The binder covers a mostly helical face of RNA polymerase subunit sigma-24 from Actinomycetes, a surface where hydrophobic side chains and small alanines lie beside a cluster of charged residues. It is a 75-residue minibinder with three helices, and in the starting model its second and third helices face the target.

The target sequence is: MPDLEDRVSLRDVFDASYRRLVVQLYGVTDSFDEAEDVVQEAFVRAAAAGRRFLRVENPEAWLRTTAIHVHRSRWRKRRNGQRARDRMVAPRDPAALEDHVEIITALRSLPEAQRQVIALHYLADLPVHEIAEELGVPTGTVKSRLSRGREALASRLAYAEGGVDHV

The starting binder is: SLLQSLVEQVEAAMAENPDPDEREEAERALATIQDEIEAAGLEGSDDEDSPGVRMLSFLLKRVVRHLEESARRAQ

Backbone model:
Amino acid sequence: MPDLEDRVSLRDVFDASYRRLVVQLYGVTDSFDEAEDVVQEAFVRAAAAGRRFLRVENPEAWLRTTAIHVHRSRWRKRRNGQRARDRMVAPRDPAALEDHVEIITALRSLPEAQRQVIALHYLADLPVHEIAEELGVPTGTVKSRLSRGREALASRLAYAEGGVDHV
Amino acid sequence: SLLQSLVEQVEAAMAENPDPDEREEAERALATIQDEIEAAGLEGSDDEDSPGVRMLSFLLKRVVRHLEESARRAQ
């Protein structure tokens, strides 16, 4: 069935990637509401790209890059005094995010710059050079932020792991 | 159905949006979403809680929002 393997649908990508993207984008954004919002916006843009999107080699990476771009565009507007009042927030699926509660809590303890690189590296599996491209910073900056973020997380997780890690 | 109503809202918002680039982008998104509705057999679905209906309805609502926001900026 050769043609069936080439017919990835937008729904298939959504089912495979949506929740993982939201967790990854939580590491980049201020809140779960913003993370869901920018991921949903990325899917609208994927729909507008049509069949070209459905044929990309790595749709999750395309969506992640797009969502980060959306978030940065909104951040520039906030700096310029503009407010994003058009956020449409889908209700979270609490069951879908429960497996990540410990990592989400640990991520909230990090400064934003460290949180971003930690989420992209450990949750999205991006190598340093791709993180540097995604965030628009030098690779040395990514390495430094990863080192500091790992140290902060190891201290926090080791303390919480006074006996148990897998919760 | 919810999806049919939202498709109509997108079409109405496109008709009232003065920006041809925004209309064209919305039209492409709508075409893809309508293809997904047809492929899943959801045209008349009353099950608003199914994952497919929820996902597609969120996308349609966001397209309407984009068109309405861009129309306000053009004024």
């Amino acid at each position: 069935m050769p043609d069936l393997e080439d017919r990835v649908s937008l729904r298939d990508v959504f089912d495979a990637s949506y929740r993982r993207l939201v967790v990854q984008l939580y590491g980049v954004t201020d809140s779960f509401d913003e993370a869901e919002d920018v991921v949903q916006e990325a899917f609208v843009r994927a729909a507008a790209a049509g069949r070209r999107f459905l044929r990309v080699e790595n749709p999750e990476a395309w969506l992640r890059t797009t969502a980060i771009h959306v978030h940065r565009s909104r951040w520039r507007k906030r700096r310029n005094g503009q407010r994003a009042r058009d956020r449409m927030v889908a209700p979270r699926d609490p069951a879908a995010l429960e497996d990540h509660v410990e990592i989400i809590t640990a991520l909230r303890s990090l400064p934003e710059a460290q949180r971003q690189v930690i989420a992209l590296h450990y949750l999205a599996d991006l190598p340093v050079h791709e993180i540097a491209e995604e965030l628009g910073v030098p690779t040395g900056t990514v390495k430094s932020r990863l080192s500091r973020g790992r140290e902060a997380l190891a201290s926090r997780l080791a303390y919480a792991e006074g006996g148990v890690d897998h919760v | 159905s919810l999806l049919q109503s939202l498709v109509e809202q997108v079409e109405a918002a496109m008709a009232e949006n003065p920006d041809p680039d925004e209309r064209e982008e919305a039209e492409r998104a709508l075409a893809t979403i309508q293809d997904e509705i047809e492929a899943a057999g959801l045209e008349g679905s009353d099950d608003e809680d199914s994952p497919g209906v929820r996902m597609l309805s969120f996308l349609l609502k966001r397209v309407v929002r984009h068109l309405e926001e861009s129309a306000r900026r053009a004024q």

Every structure and binding outcome here is a computed prediction, with no affinity measurement behind it. Each mutant is made from the current lead, the best design so far, and compared with it. Replacements always refer to the binder.

What does T32M do in the second helix? It is computed to be unfavorable. The binder's Thr32 rests against target Ala47 and hydrogen-bonds to its backbone. Methionine keeps the Ala47 contact and reaches target Leu10, Gly50 and Leu54, but it cannot make that bond, and the binder shifts. The extra hydrophobic contact apparently does not make up for the lost polar anchor.

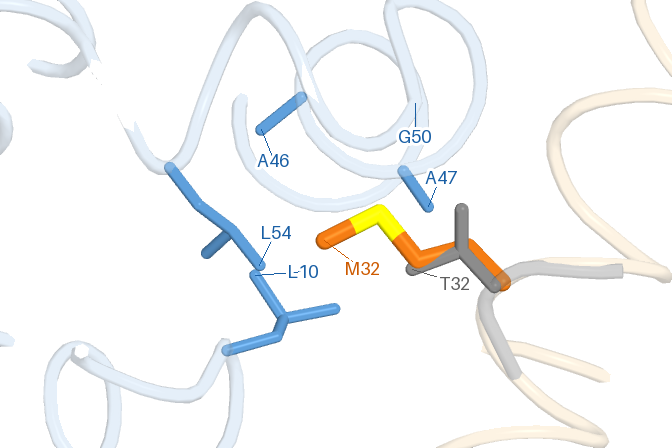
T32M near target Leu10, Ala47, Gly50 and Leu54, with the old side chain gray, the new one orange and target residues blue. Dashes in these pictures mark polar contacts in a single prediction; the text goes by what most predictions agree on, which may be fewer bonds.

How does L30F/P51F fare? The pair is computed to be strongly unfavorable. Neither Leu30 nor Pro51 of the binder has a steady target contact beforehand, and the mutant cannot be placed reliably on the target, so contacts offer no explanation.

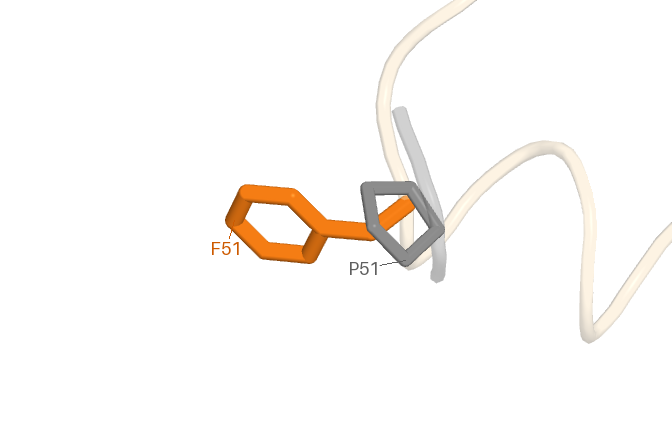
P51F, with the mutant laid onto the earlier design's pose.

What about V63Y/R65L in the third helix? This too is computed to be strongly unfavorable. In the current lead, binder Val63 grazes target Val44, while binder Arg65 lies against target Asp86 and hydrogen-bonds to its backbone. The mutant's binding position is uncertain. A crowded tyrosine or the loss of arginine's polar group could be responsible.

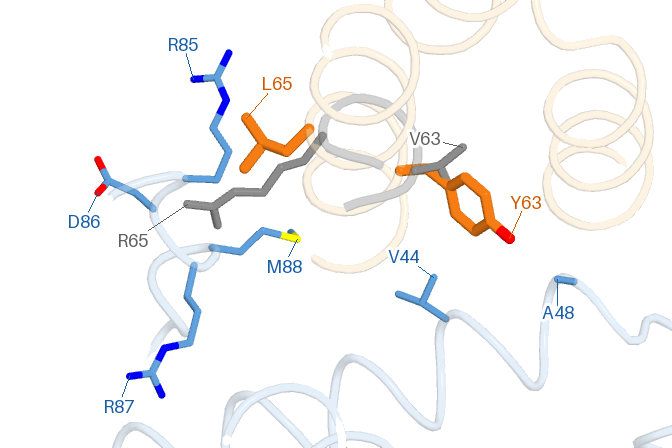
V63Y/R65L with target residues including Val44, Ala48 and Asp86.

Does I33M/F58W change the picture? Predicted binding is about the same. The binder's Ile33 and Phe58 only skim target Ala47 and Ala90, respectively. Met33 sits more firmly on Ala47, Trp58 meets target Phe14, Tyr18 and Gln40, and binder Val63 closes on target Val44. However, binder Met55 leaves target Leu10, and binder His66 loses its hydrogen bond to target Glu41. Gains and losses may cancel, and the starting design stays the lead.

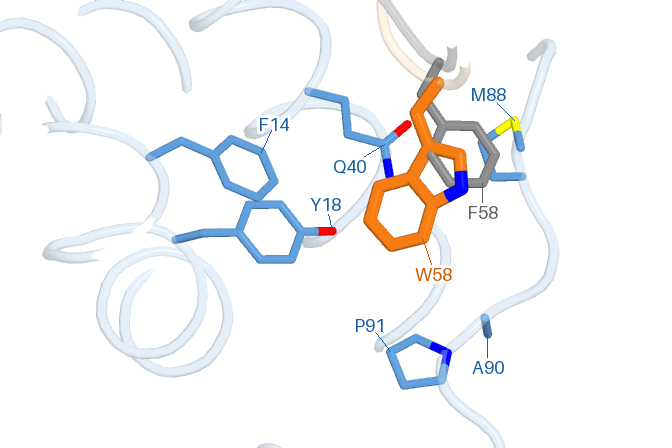
F58W with target residues including Phe14, Tyr18 and Gln40.

What follows from M55L/H66Y? The computed effect is strongly unfavorable, and no dependable binding arrangement emerges. The binder's Met55 had been lying across target Leu10, Arg11 and Phe14, with His66 hydrogen-bonded to target Glu41. Branched leucine may fit less well than flexible methionine, or tyrosine may be too long for the histidine's place.

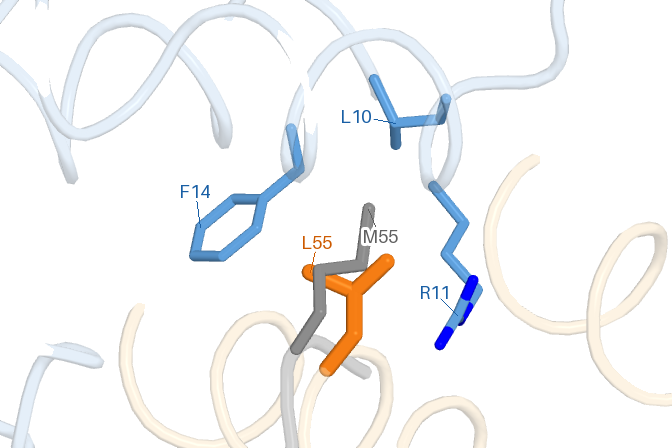
M55L beside target Leu10, Arg11 and Phe14.

What happens with A13S/N17L, in the first helix and the loop after it? The pair is computed to be favorable and becomes the current lead. Neither position makes steady contact with the target before or after. An effect on the binder's own fold is possible, but the contacts do not explain the gain.

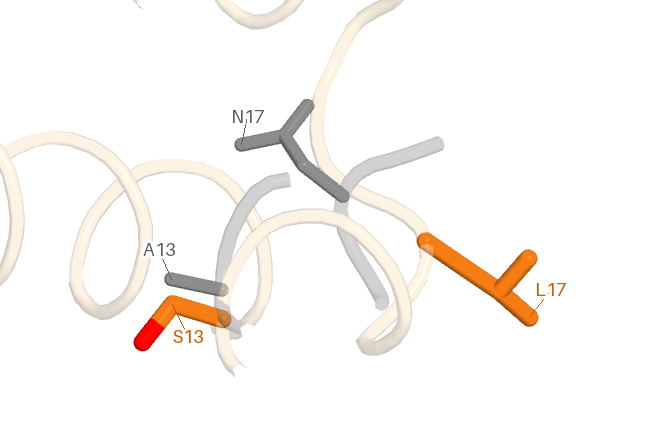
A13S/N17L, with no target residue close enough to draw.

How does this lead respond to L59F/R65Q? The mutant is computed to be strongly unfavorable and has no reliable position on the target. Binder Leu59 had been nestled against target Phe43 and Val44, while binder Arg65 in this lead just brushes target Asp37. Phenylalanine may be too bulky for that site, though glutamine also removes a positive charge near an acidic residue.

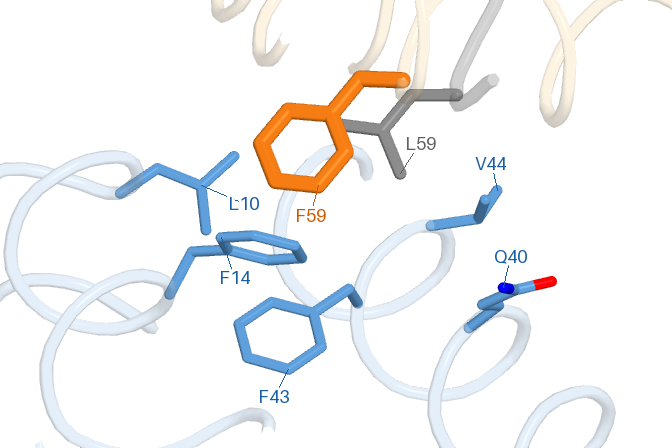
L59F with target residues including Phe14, Phe43 and Val44.

And R62E/R65Y? Here the computation is again strongly unfavorable, with the binding mode left unresolved. The binder's Arg62 forms salt bridges with target Asp37 and Glu41 and leans on Gln40 and Val44, although it is also close to the like charge of target Arg74. Glutamate would face those acids with a negative charge, a plausible source of repulsion. Binder Arg65 is lost at the same time, so the blame cannot be assigned.

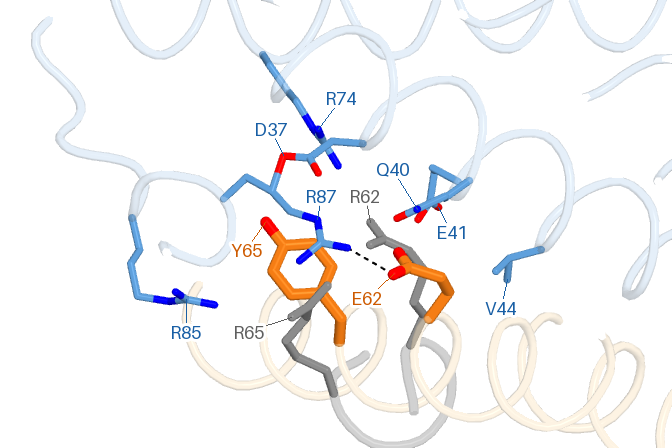
R62E/R65Y with target residues including Asp37, Glu41 and Arg74.

What does L30F/P51F do with Ser13 and Leu17 now in the binder? It is computed to be favorable and becomes the current lead. Phe30 stays clear of the target, but Phe51 covers target Leu10, Arg11 and Phe14, where proline made no steady contact. The binder shifts, bringing its Ile33 against target Ala47 and its Arg54 against target Phe14. Binder Met55 trades target Leu10 and Arg11 for Phe43, which binder Leu59 gives up.

An aromatic ring suits this largely hydrophobic patch, though Phe30 may contribute indirectly. The same pair fared badly in the starting design, a reminder that a prediction can depend on residues far from the interface.

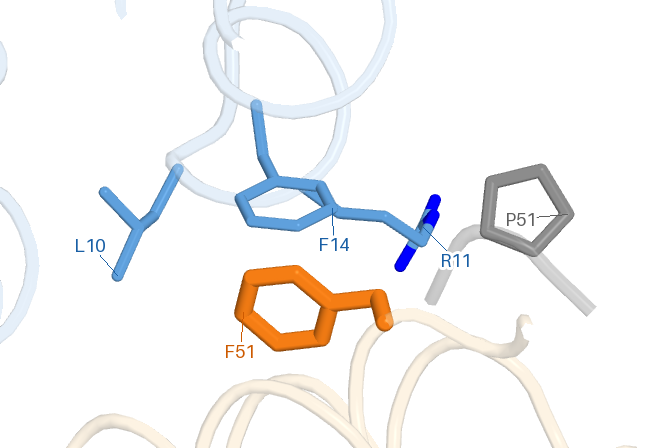
P51F against target Leu10, Arg11 and Phe14, with the old binder laid onto the new pose.

What is the effect of E36L alone? It is computed to be strongly unfavorable, and the model no longer settles on a trustworthy complex. The binder's Glu36 lies against target Leu10 and hydrogen-bonds to its backbone. Leucine could supply nonpolar contact but has no group to accept that bond, which suggests that the carboxylate matters here.

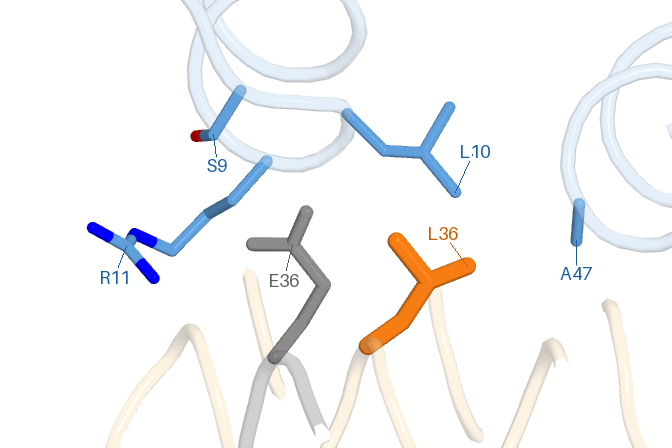
E36L near target Ser9, Leu10 and Arg11, with the mutant laid onto the earlier design's pose.

Where does R28Q/D49N leave the design? Computed binding is essentially unchanged, so the lead stays. Binder Arg28 touches target Ala48 and hydrogen-bonds to its backbone, whereas Gln28 keeps only the touch. Binder position 49, in a loop, has no steady contact either way. The Arg28 bond appears dispensable, at least in this pairing.

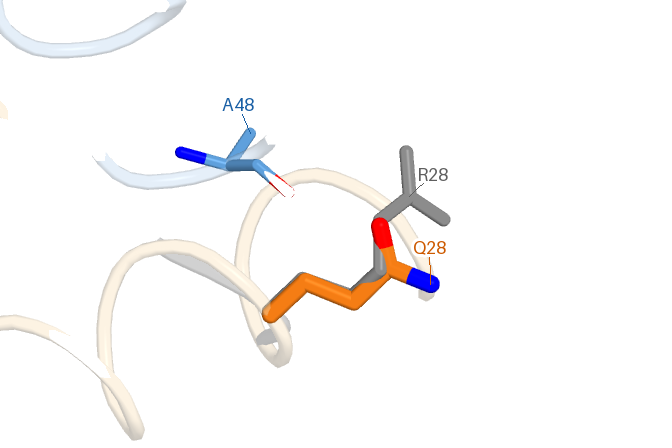
R28Q beside target Ala48.

What does T32N bring? It is computed to be neutral and is not carried forward. Asparagine preserves the hydrogen bond to the backbone of target Ala47, though it loses threonine's snug fit there, and binder Arg28 eases away from target Ala48. Set beside T32M in the starting design, this suggests that the bond counts for more than bulk at position 32.

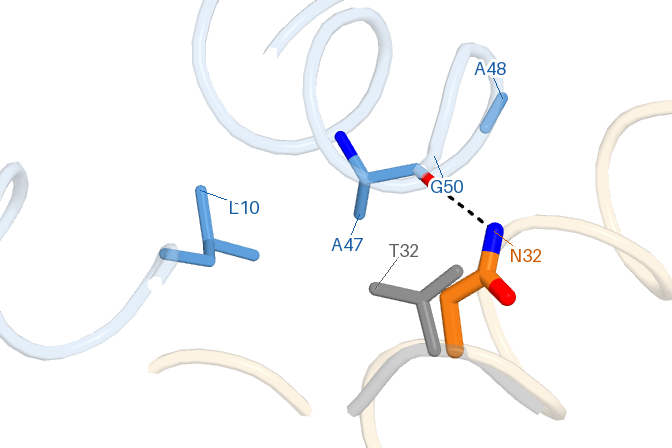
T32N with target Leu10, Ala47, Ala48 and Gly50.

How do the shorter side chains of E36D/L59A perform? Together they are computed to be strongly unfavorable. Binder Asp36 keeps the negative charge but only grazes target Leu10, without the backbone hydrogen bond. At binder position 59, leucine and alanine alike make slight contact with target Val44. As with E36L, the missing bond is a likely cause, although alanine could also weaken the binder's core.

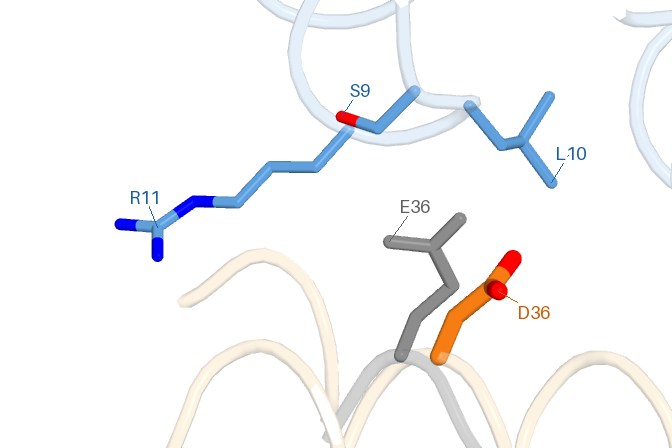
E36D near target Ser9, Leu10 and Arg11.

What comes of E68A, toward the end of the third helix? This replacement is computed to be favorable, and the mutant becomes the current lead. Neither side chain touches the target steadily, so the interface gives no direct reason. Alanine may stabilize the helix, or removing a negative charge may help near the target's acidic residues.

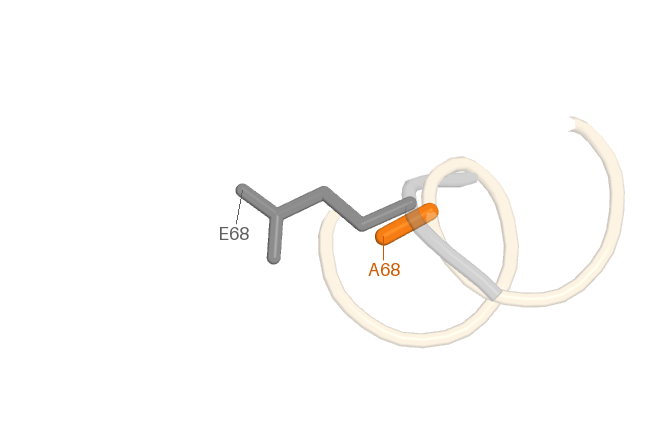
E68A, with no target residue close enough to draw.

Does A40S/L59I make a difference? The prediction barely moves, and the lead is retained. Binder Ala40 sits against target Arg11, which serine only brushes. Meanwhile binder Ile59 fits more closely against target Val44 than leucine does. A small loss may offset a small gain, or neither may matter much.

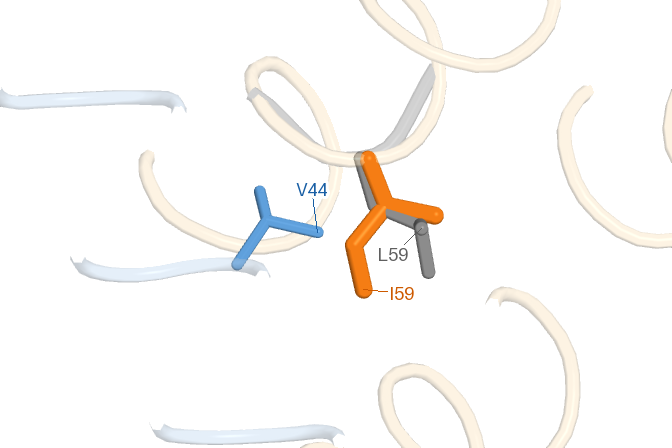
L59I beside target Val44.

What about M14S/A29T? The computed result is strongly unfavorable. Binder position 14 has no steady target contact either way, and Thr29 touches target Ala47 and Ala48 just as alanine does. Yet binder Arg28 loses its hold on Ala48, and binder Glu36 loses its bond to the backbone of target Leu10. The larger, branched threonine may push the second helix out of place, or losing Met14 may disturb the binder's fold.

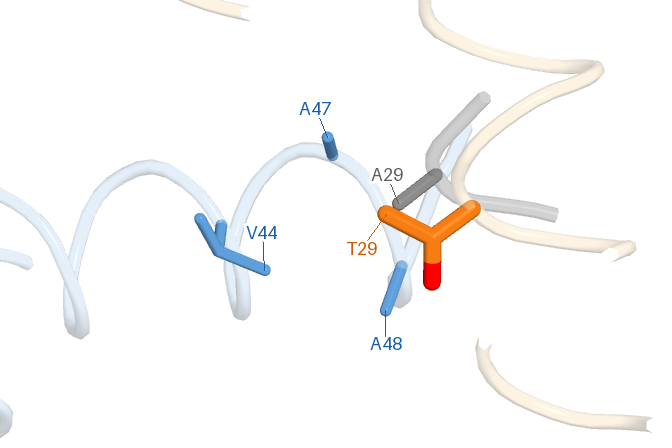
A29T with target Val44, Ala47 and Ala48.

How does L59M/K61T compare? It is computed to be unfavorable. Binder Met59 skims target Val44 much as leucine does. Binder Lys61, however, has a salt bridge to target Asp37 and a hydrogen bond to target Gln40, and the short, uncharged threonine keeps neither. That loss is the likelier explanation, though the replacements are not tested separately.

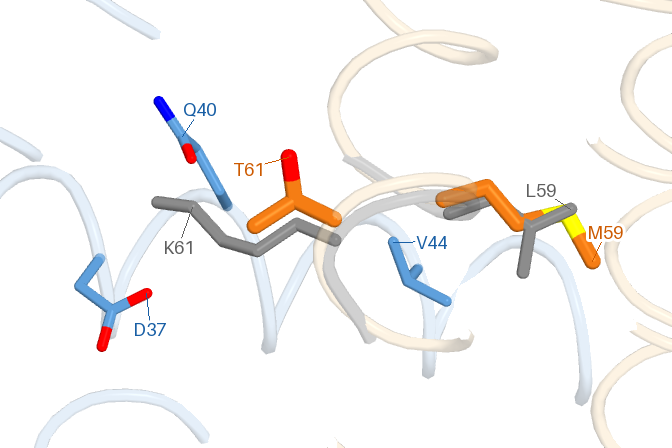
L59M/K61T with target Asp37, Gln40 and Val44.

The best design overall carries A13S/N17L/L30F/P51F/E68A. It is computed to be far more favorable than the start, and its interface is predicted with confidence.

Its sequence is: SLLQSLVEQVEASMAELPDPDEREEAERAFATIQDEIEAAGLEGSDDEDSFGVRMLSFLLKRVVRHLAESARRAQ

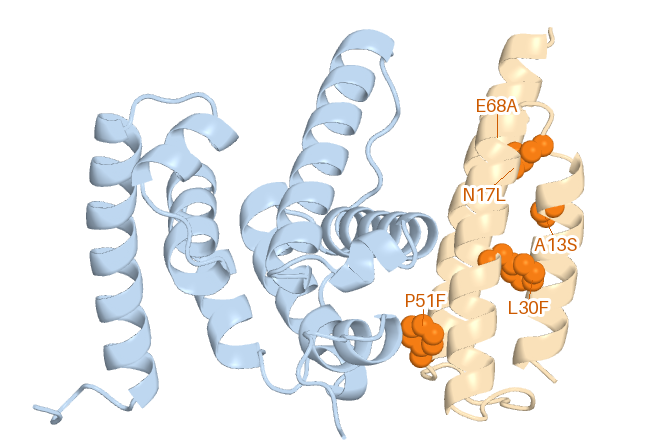
The final complex, with the target pale blue, the binder pale orange and side chains that differ from the start as orange spheres.

For this target, the predictions favor hydrophobic cover on the patch around its Leu10, Phe14, Tyr18 and Phe43, supplied by the binder's Phe51, Met55 and Phe58. Along the second helix, they favor a close fit to target Ala47 and Ala48, with a small Ala29 and with Ile33 alongside. Binder position 32 does best with a compact hydrogen-bonding residue, threonine or asparagine, and position 36 with a glutamate long enough to reach the backbone of target Leu10.

Opposite target Asp37 and Glu41, the predictions favor long, positively charged side chains. In the final model, binder Lys61 and Arg65 pair with Asp37 and binder Arg62 pairs with Glu41, despite the nearby target Arg45 and Arg74. Binder position 59 accommodates leucine or isoleucine beside target Val44.

The changes to avoid are trading the backbone bonds of binder positions 32 and 36 for hydrophobic bulk, shortening Glu36, and removing or reversing the third helix's interface charges, although the evidence on shortening and on those charges comes from paired replacements. Positions away from the target also deserve attention, since Phe51 is the only retained replacement that steadily touches it.